The site on this ABM domain-containing protein, from an unclassified Streptomyces, poses a mixed chemical problem. Strands and a neighbouring helix present aliphatic and aromatic side chains among arginines and a lysine, so a binder has to cover greasy surface while accommodating positive charge. The binder here is a nanobody, and both chains are numbered sequentially rather than by an antibody scheme. All structures and outcomes come from prediction, and none has been confirmed by experiment.

Target sequence: MPFHVRLRFGPPPSPAITGTWDSEATAERKFRGFIGRYGSRADVRIELLEETADGQLIVVRRWTKDHGEETRPRS

Starting nanobody: QVQLQESGGGLVQAGGSLRLSCAASGGTSSIALMGWFRQAPGKEREFVAASNKFLELTYYADSVRGRFTISRDNAKNTVYLEMNSLKPEDTAVYYCAASRSEDSLEVAPSTFQFWGQGTQVTVSS

Predicted starting complex, target first:
Amino acid sequence: MPFHVRLRFGPPPSPAITGTWDSEATAERKFRGFIGRYGSRADVRIELLEETADGQLIVVRRWTKDHGEETRPRS
Amino acid sequence: QVQLQESGGGLVQAGGSLRLSCAASGGTSSIALMGWFRQAPGKEREFVAASNKFLELTYYADSVRGRFTISRDNAKNTVYLEMNSLKPEDTAVYYCAASRSEDSLEVAPSTFQFWGQGTQVTVSS
Repeated sequence: MPFHVRLRFGPPPSPAITGTWDSEATAERKFRGFIGRYGSRADVRIELLEETADGQLIVVRRWTKDHGEETRPRS
Repeated sequence: QVQLQESGGGLVQAGGSLRLSCAASGGTSSIALMGWFRQAPGKEREFVAASNKFLELTYYADSVRGRFTISRDNAKNTVYLEMNSLKPEDTAVYYCAASRSEDSLEVAPSTFQFWGQGTQVTVSS
């Protein structure tokens, strides 16, 4: 299953920016790297996404400047 | 110098599909960001989509997200724009653009140093 990192800068209609990798470890490393590069921007949202078996995207981790890193509890 | 050549434009009915190609030549190893802008008559050139090979990211304007797909063939220094579910408002000259900026998340015309000549896309109702 592919893993995604999604970035947004500012409110819509800002561009939707996405990267996709085959391994969770790679995507997590990319997620943290983008936080390091861009996380201090007040207008940034950076999300790590997992794709479910039926093709839905689930946000697993999120970064914003106001809240820092947030992790979705696994069930 | 880097040169960009677009191809694949044309006339298509609304709801149809087209695939644009942009091949880069000359000094291309340093190109990180390649993408597409479009300009309709009387309007400013607007961002459509881009691919950054260094950051491994793709960028989409909200107006085309879900309908257009950008892809890249790094061996050929070529980017492709697959345009589906085309609407009359997609009618424009589409320009390929490229940048050496490796870390840029900004996608304004000023971000890009190299430009193609443009290819016409016309979507009839």

In the starting model, the nanobody's Thr58 and Tyr60 pair backbone to backbone with target Thr18 and Ala16. Leu57 in CDR2 and Leu105 in CDR3 cover hydrophobic patches, while Glu56, Asp62, Asp103 and Glu106 form salt bridges with target Lys30, Arg8, Arg37 and Arg41, respectively. Each round mutates the parent sequence, meaning the best design so far.

Round 1 changes glutamate 56 to tryptophan in CDR2, and the design ranks far worse. The glutamate lies against target Trp21, hydrogen bonds to it and pairs with Lys30. With tryptophan, the complex can no longer be modelled reliably. An indole is much bulkier and cannot stand in for a carboxylate, which probably explains the loss.

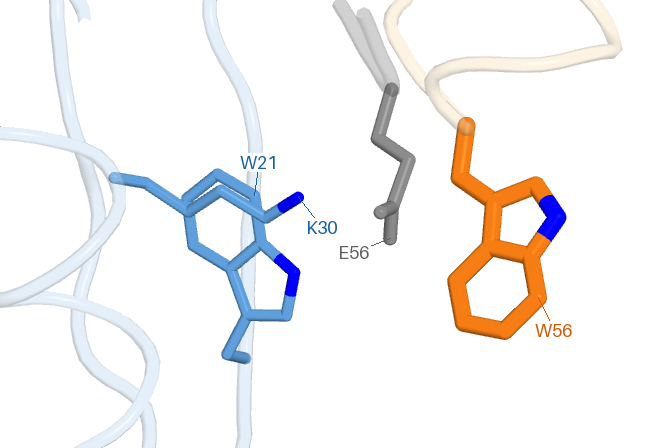
Glutamate 56 to tryptophan beside target Trp21 and Lys30, with the old side chain gray, the new one orange and target residues blue. The close-ups each come from a single predicted structure, whose polar contacts are dashed; only those that persist from model to model count as bonds in the text.

Round 2 takes glutamate 102 to arginine in CDR3. Predicted affinity is higher, and this becomes the parent sequence. Neither side chain makes a lasting contact with the target, and elsewhere the nanobody's Asp62 merely leaves target Pro13. The contacts do not explain the gain.

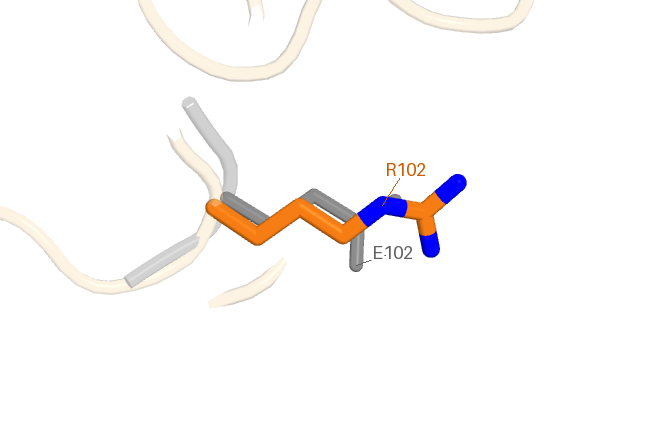
Glutamate 102 to arginine, with no target residue close enough to draw.

Round 3 combines isoleucine 31 to leucine in CDR1 with serine 101 to aspartate and arginine 102 to lysine in CDR3. The variant is expected to be a weaker binder and is dropped. None of these positions holds the target before or after, but nearby Asp103 stops resting against target Arg37. The loop may have shifted, though no single mutation can be blamed.

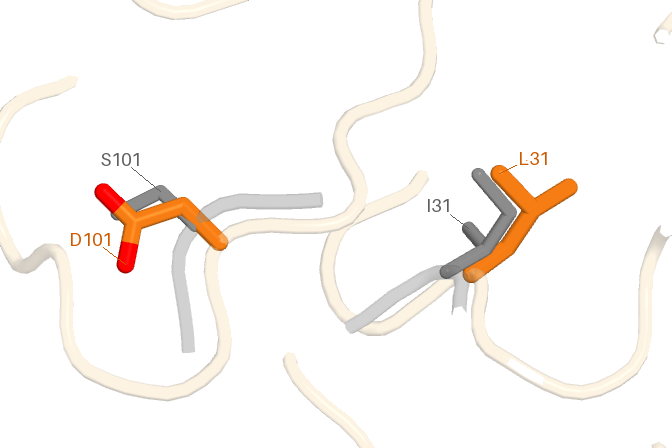
Isoleucine 31 to leucine and serine 101 to aspartate, with no target residue within drawing range.

In round 4, leucine 55 to phenylalanine in CDR2 gives a far lower predicted affinity. The leucine leans on Phe34 of the target helix, whereas the variant has no dependable placement. Both side chains are hydrophobic, so the likely trouble is fitting a larger, rigid ring against the helix.

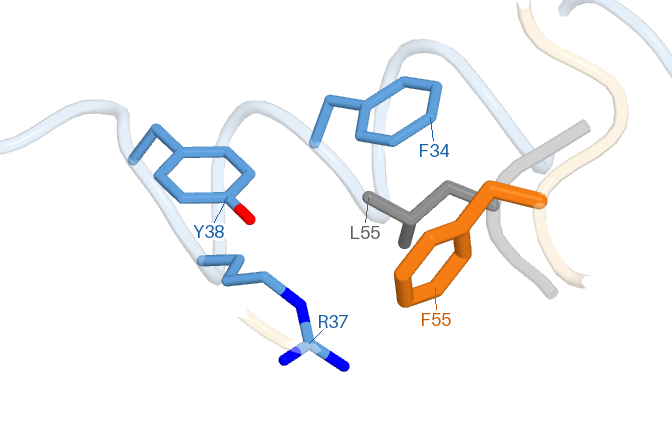
Leucine 55 to phenylalanine near target Phe34, Arg37 and Tyr38.

Round 5 mutates glutamate 106 to lysine in CDR3 and ranks about the same, so the parent sequence stays. The salt bridge to target Arg41 goes, and the lysine only grazes Phe9. The nanobody's Arg65 and Asp103 also lose their packing against target Ala16 and Arg37. That a charge reversal is tolerated suggests this salt bridge is dispensable.

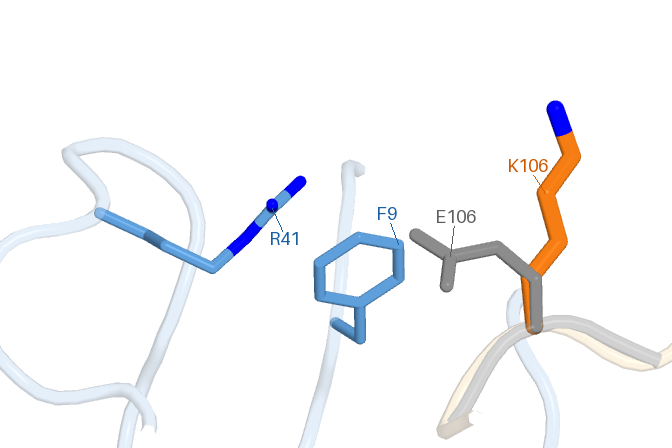
Glutamate 106 to lysine with target Phe9 and Arg41.

Round 6 makes leucine 55 to tyrosine, glutamate 56 to leucine and tyrosine 59 to leucine, all in CDR2. The result ranks far worse. The original residues meet target Phe34, the Trp21 and Lys30 pair, and Ile17, respectively, while the variant's position is uncertain. A ring at 55 and loss of the acid at 56 echo earlier setbacks, but their effects cannot be separated here.

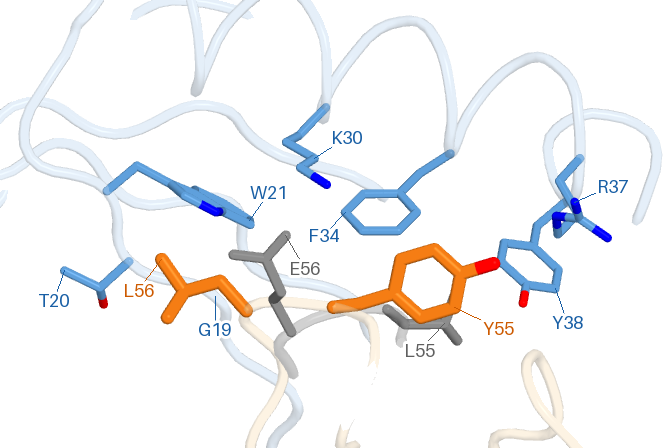
Glutamate 56 to leucine and leucine 55 to tyrosine, laid onto the earlier pose beside target Trp21, Lys30, Phe34 and Tyr38.

With glutamate 106 to glycine in round 7, predicted affinity is lower. The bridge to target Arg41 disappears and nothing replaces it. Since lysine also gives up that bridge without a penalty, the cost may come from removing the side chain or loosening the loop.

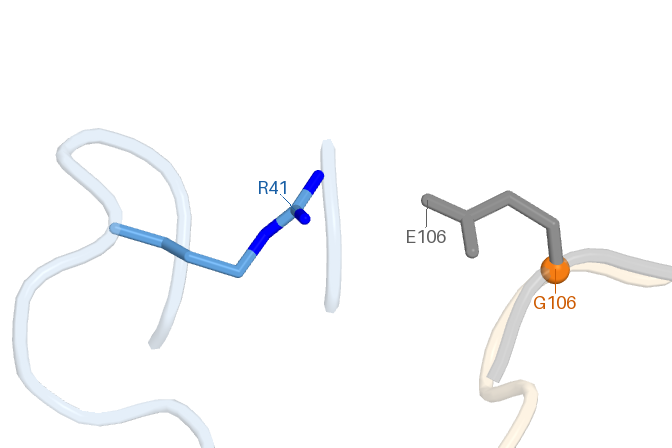
Glutamate 106 to glycine opposite target Arg41.

Round 8 joins leucine 55 to valine and glutamate 56 to leucine with leucine 105 to phenylalanine in CDR3. This is expected to be a far weaker binder. In the parent sequence, Leu105 nestles among target Phe9, Ile17 and Tyr38, and residues 55 and 56 hold Phe34, Trp21 and Lys30. No trustworthy complex emerges, and with both loops altered the cause stays open.

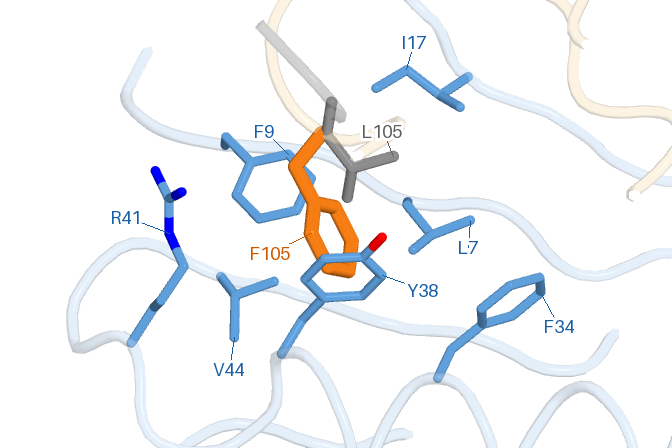
Leucine 105 to phenylalanine, laid onto the earlier pose among target Phe9, Ile17 and Tyr38.

Round 9, glutamate 106 to alanine, ranks worse. Alanine loses the link to target Arg41 and finds no other partner. It is less flexible than glycine, so looseness alone seems an insufficient explanation. Taken with lysine, the results suggest that a long, polar side chain matters more here than the sign of its charge.

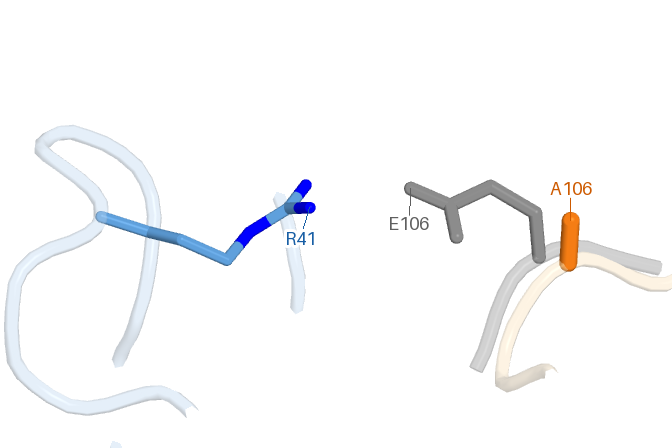
Glutamate 106 to alanine opposite target Arg41.

Round 10 changes tyrosine 59 to methionine in CDR2 and lowers predicted affinity. Methionine still touches target Ile17, and Asp62 regains target Pro13, but Arg65 and Asp103 lose packing against target Ala16 and Arg37, and Glu106 parts from target Arg41. The rigid ring may steady the wider interface, although similar losses cost nothing evident in round 5.

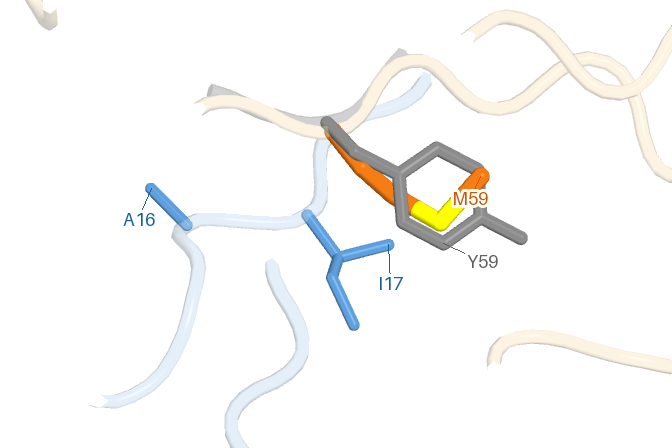
Tyrosine 59 to methionine beside target Ala16 and Ile17.

Round 11 brings threonine 58 to serine in CDR2 together with leucine 105 to proline and alanine 108 to proline in CDR3. The design ranks better, and all three are carried forward. Ser58 keeps the backbone pairing with target Thr18 but drops threonine's additional hydrogen bond. Pro105 retains target Phe9 and Tyr38 while releasing Ile17, and residue 108 remains out of contact. Meanwhile the nanobody's Tyr59 gains target Pro15, and Asp62 gains target Pro12. The prolines may stiffen CDR3 in a useful shape, but the credit belongs to the set.

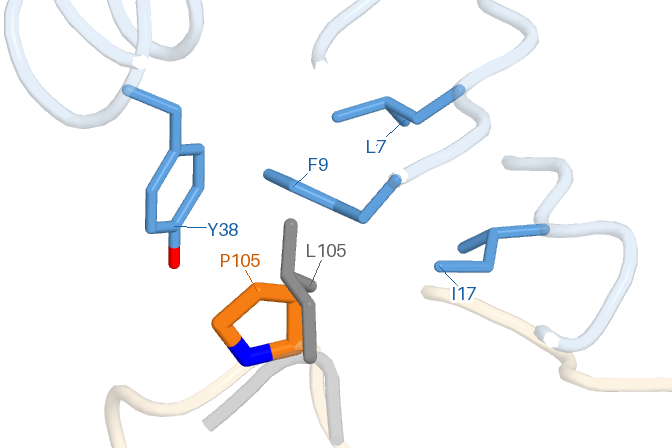
Leucine 105 to proline among target Leu7, Phe9, Ile17 and Tyr38.

Round 12 introduces leucine 55 to lysine, leucine 57 to isoleucine and glutamate 106 to glutamine, and predicted affinity is far lower. Beforehand, Leu55 only brushes target Trp21, Phe34, Arg37 and Tyr38, Leu57 sits against Leu7, Ile17 and Phe34, and Glu106 bridges to Arg41. Afterwards the docking is unreliable. A positive charge near target Arg37 or altered branching at 57 could be responsible, but neither is tested alone.

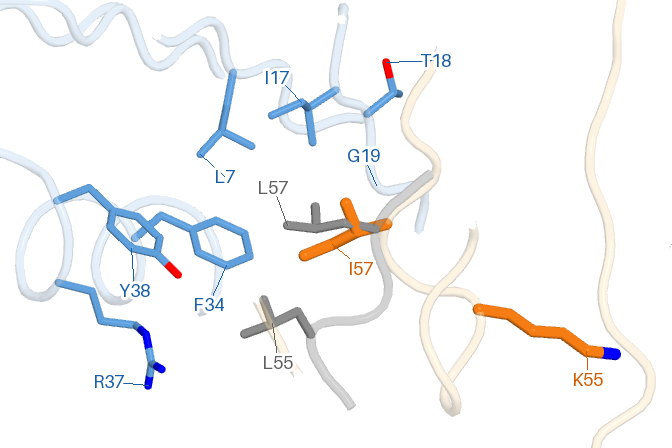
Leucine 57 to isoleucine and leucine 55 to lysine, laid onto the earlier pose near target Leu7, Ile17, Phe34 and Arg37.

After serine 104 to phenylalanine in round 13, the nanobody is expected to be a far weaker binder. This CDR3 serine has no persistent target contact, yet the variant cannot be placed with confidence. Flanked by Asp103 and Pro105, which both engage the target, the position probably lacks room for a ring.

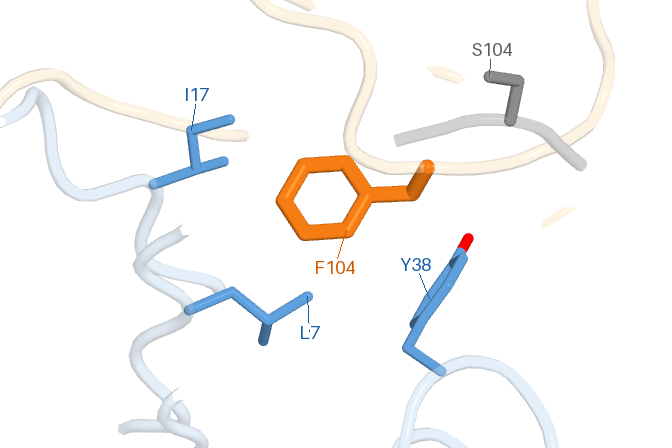
Serine 104 to phenylalanine near target Leu7, Ile17 and Tyr38.

Round 14 tries serine 58 to isoleucine, aspartate 103 to phenylalanine and proline 105 to tyrosine, and ranks far worse. In the parent sequence, Ser58 pairs with target Thr18, Asp103 bridges to Arg37 and makes a backbone hydrogen bond to Tyr38, and Pro105 meets Phe9 and Tyr38. The variant yields no credible arrangement. Added bulk and the missing acid are both plausible causes.

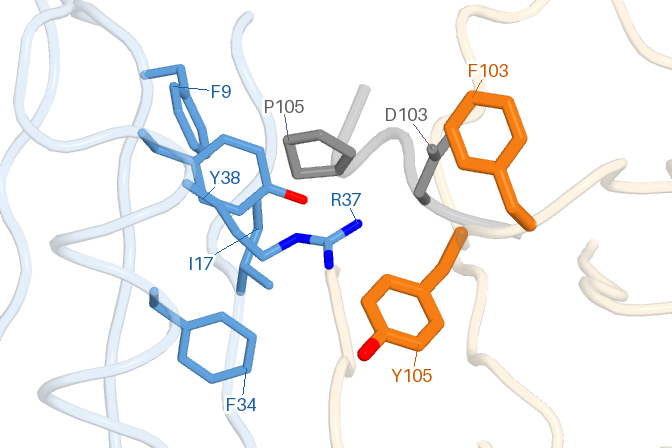
Proline 105 to tyrosine and aspartate 103 to phenylalanine, laid onto the earlier pose by target Phe9, Arg37 and Tyr38.

Round 15 mutates threonine 111 to arginine in CDR3. It is expected to be a stronger binder and becomes the parent sequence. Neither residue engages the target, although Leu55 now settles against target Arg37 and Pro105 lets go of target Tyr38. The effect seems indirect, and these small shifts do not clearly account for it.

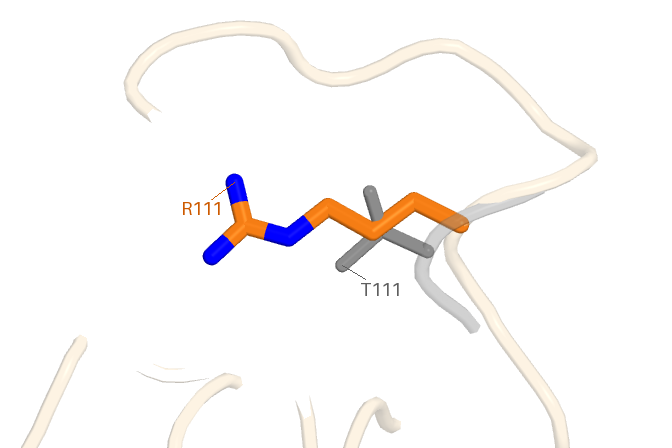
Threonine 111 to arginine, with no target residue near enough to show.

Round 16 changes leucine 55 to serine, and the design ranks far worse. Leucine rests on target Arg37, whereas the serine variant has no well-defined binding mode. Serine presumably offers too little nonpolar surface and phenylalanine the wrong shape, suggesting a close requirement for something like leucine.

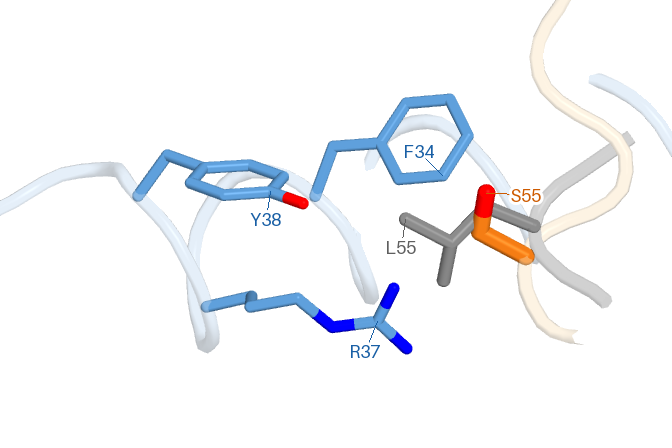
Leucine 55 to serine near target Phe34, Arg37 and Tyr38.

The best design is that of round 15, carrying Ser58, Arg102, Pro105, Pro108 and Arg111. It ranks far better than the start, and its interface is predicted with confidence.

Final nanobody: QVQLQESGGGLVQAGGSLRLSCAASGGTSSIALMGWFRQAPGKEREFVAASNKFLELSYYADSVRGRFTISRDNAKNTVYLEMNSLKPEDTAVYYCAASRSRDSPEVPPSRFQFWGQGTQVTVSS

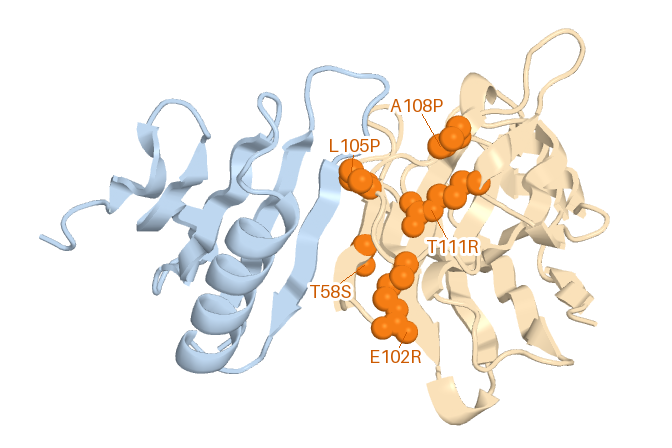
The final complex, with the target pale blue, the nanobody pale orange and side chains that differ from the start as orange spheres.

The predictions favor a binder that preserves its CDR2 grip: leucine at 55 against the target helix, an acid at 56 for target Trp21 and Lys30, and tyrosine at 59 over target Pro15 and Ile17. Leu57 in the hydrophobic patch, backbone pairing through 58 and 60, and Asp62 and Asp103 facing target Arg8 and Arg37 persist too, though none is tested alone. In CDR3, the models prefer a small residue at 104 and a long, polar one at 106, and accept compact proline at 105 against target Phe9. They also favor arginine at 102 and 111, outside the contact surface, and the set of Ser58, Pro105 and Pro108. What they discourage is trimming 55 or 106 to a small side chain, or forcing aromatic rings into 55, 56 or 104, however inviting the target's hydrophobic surface looks.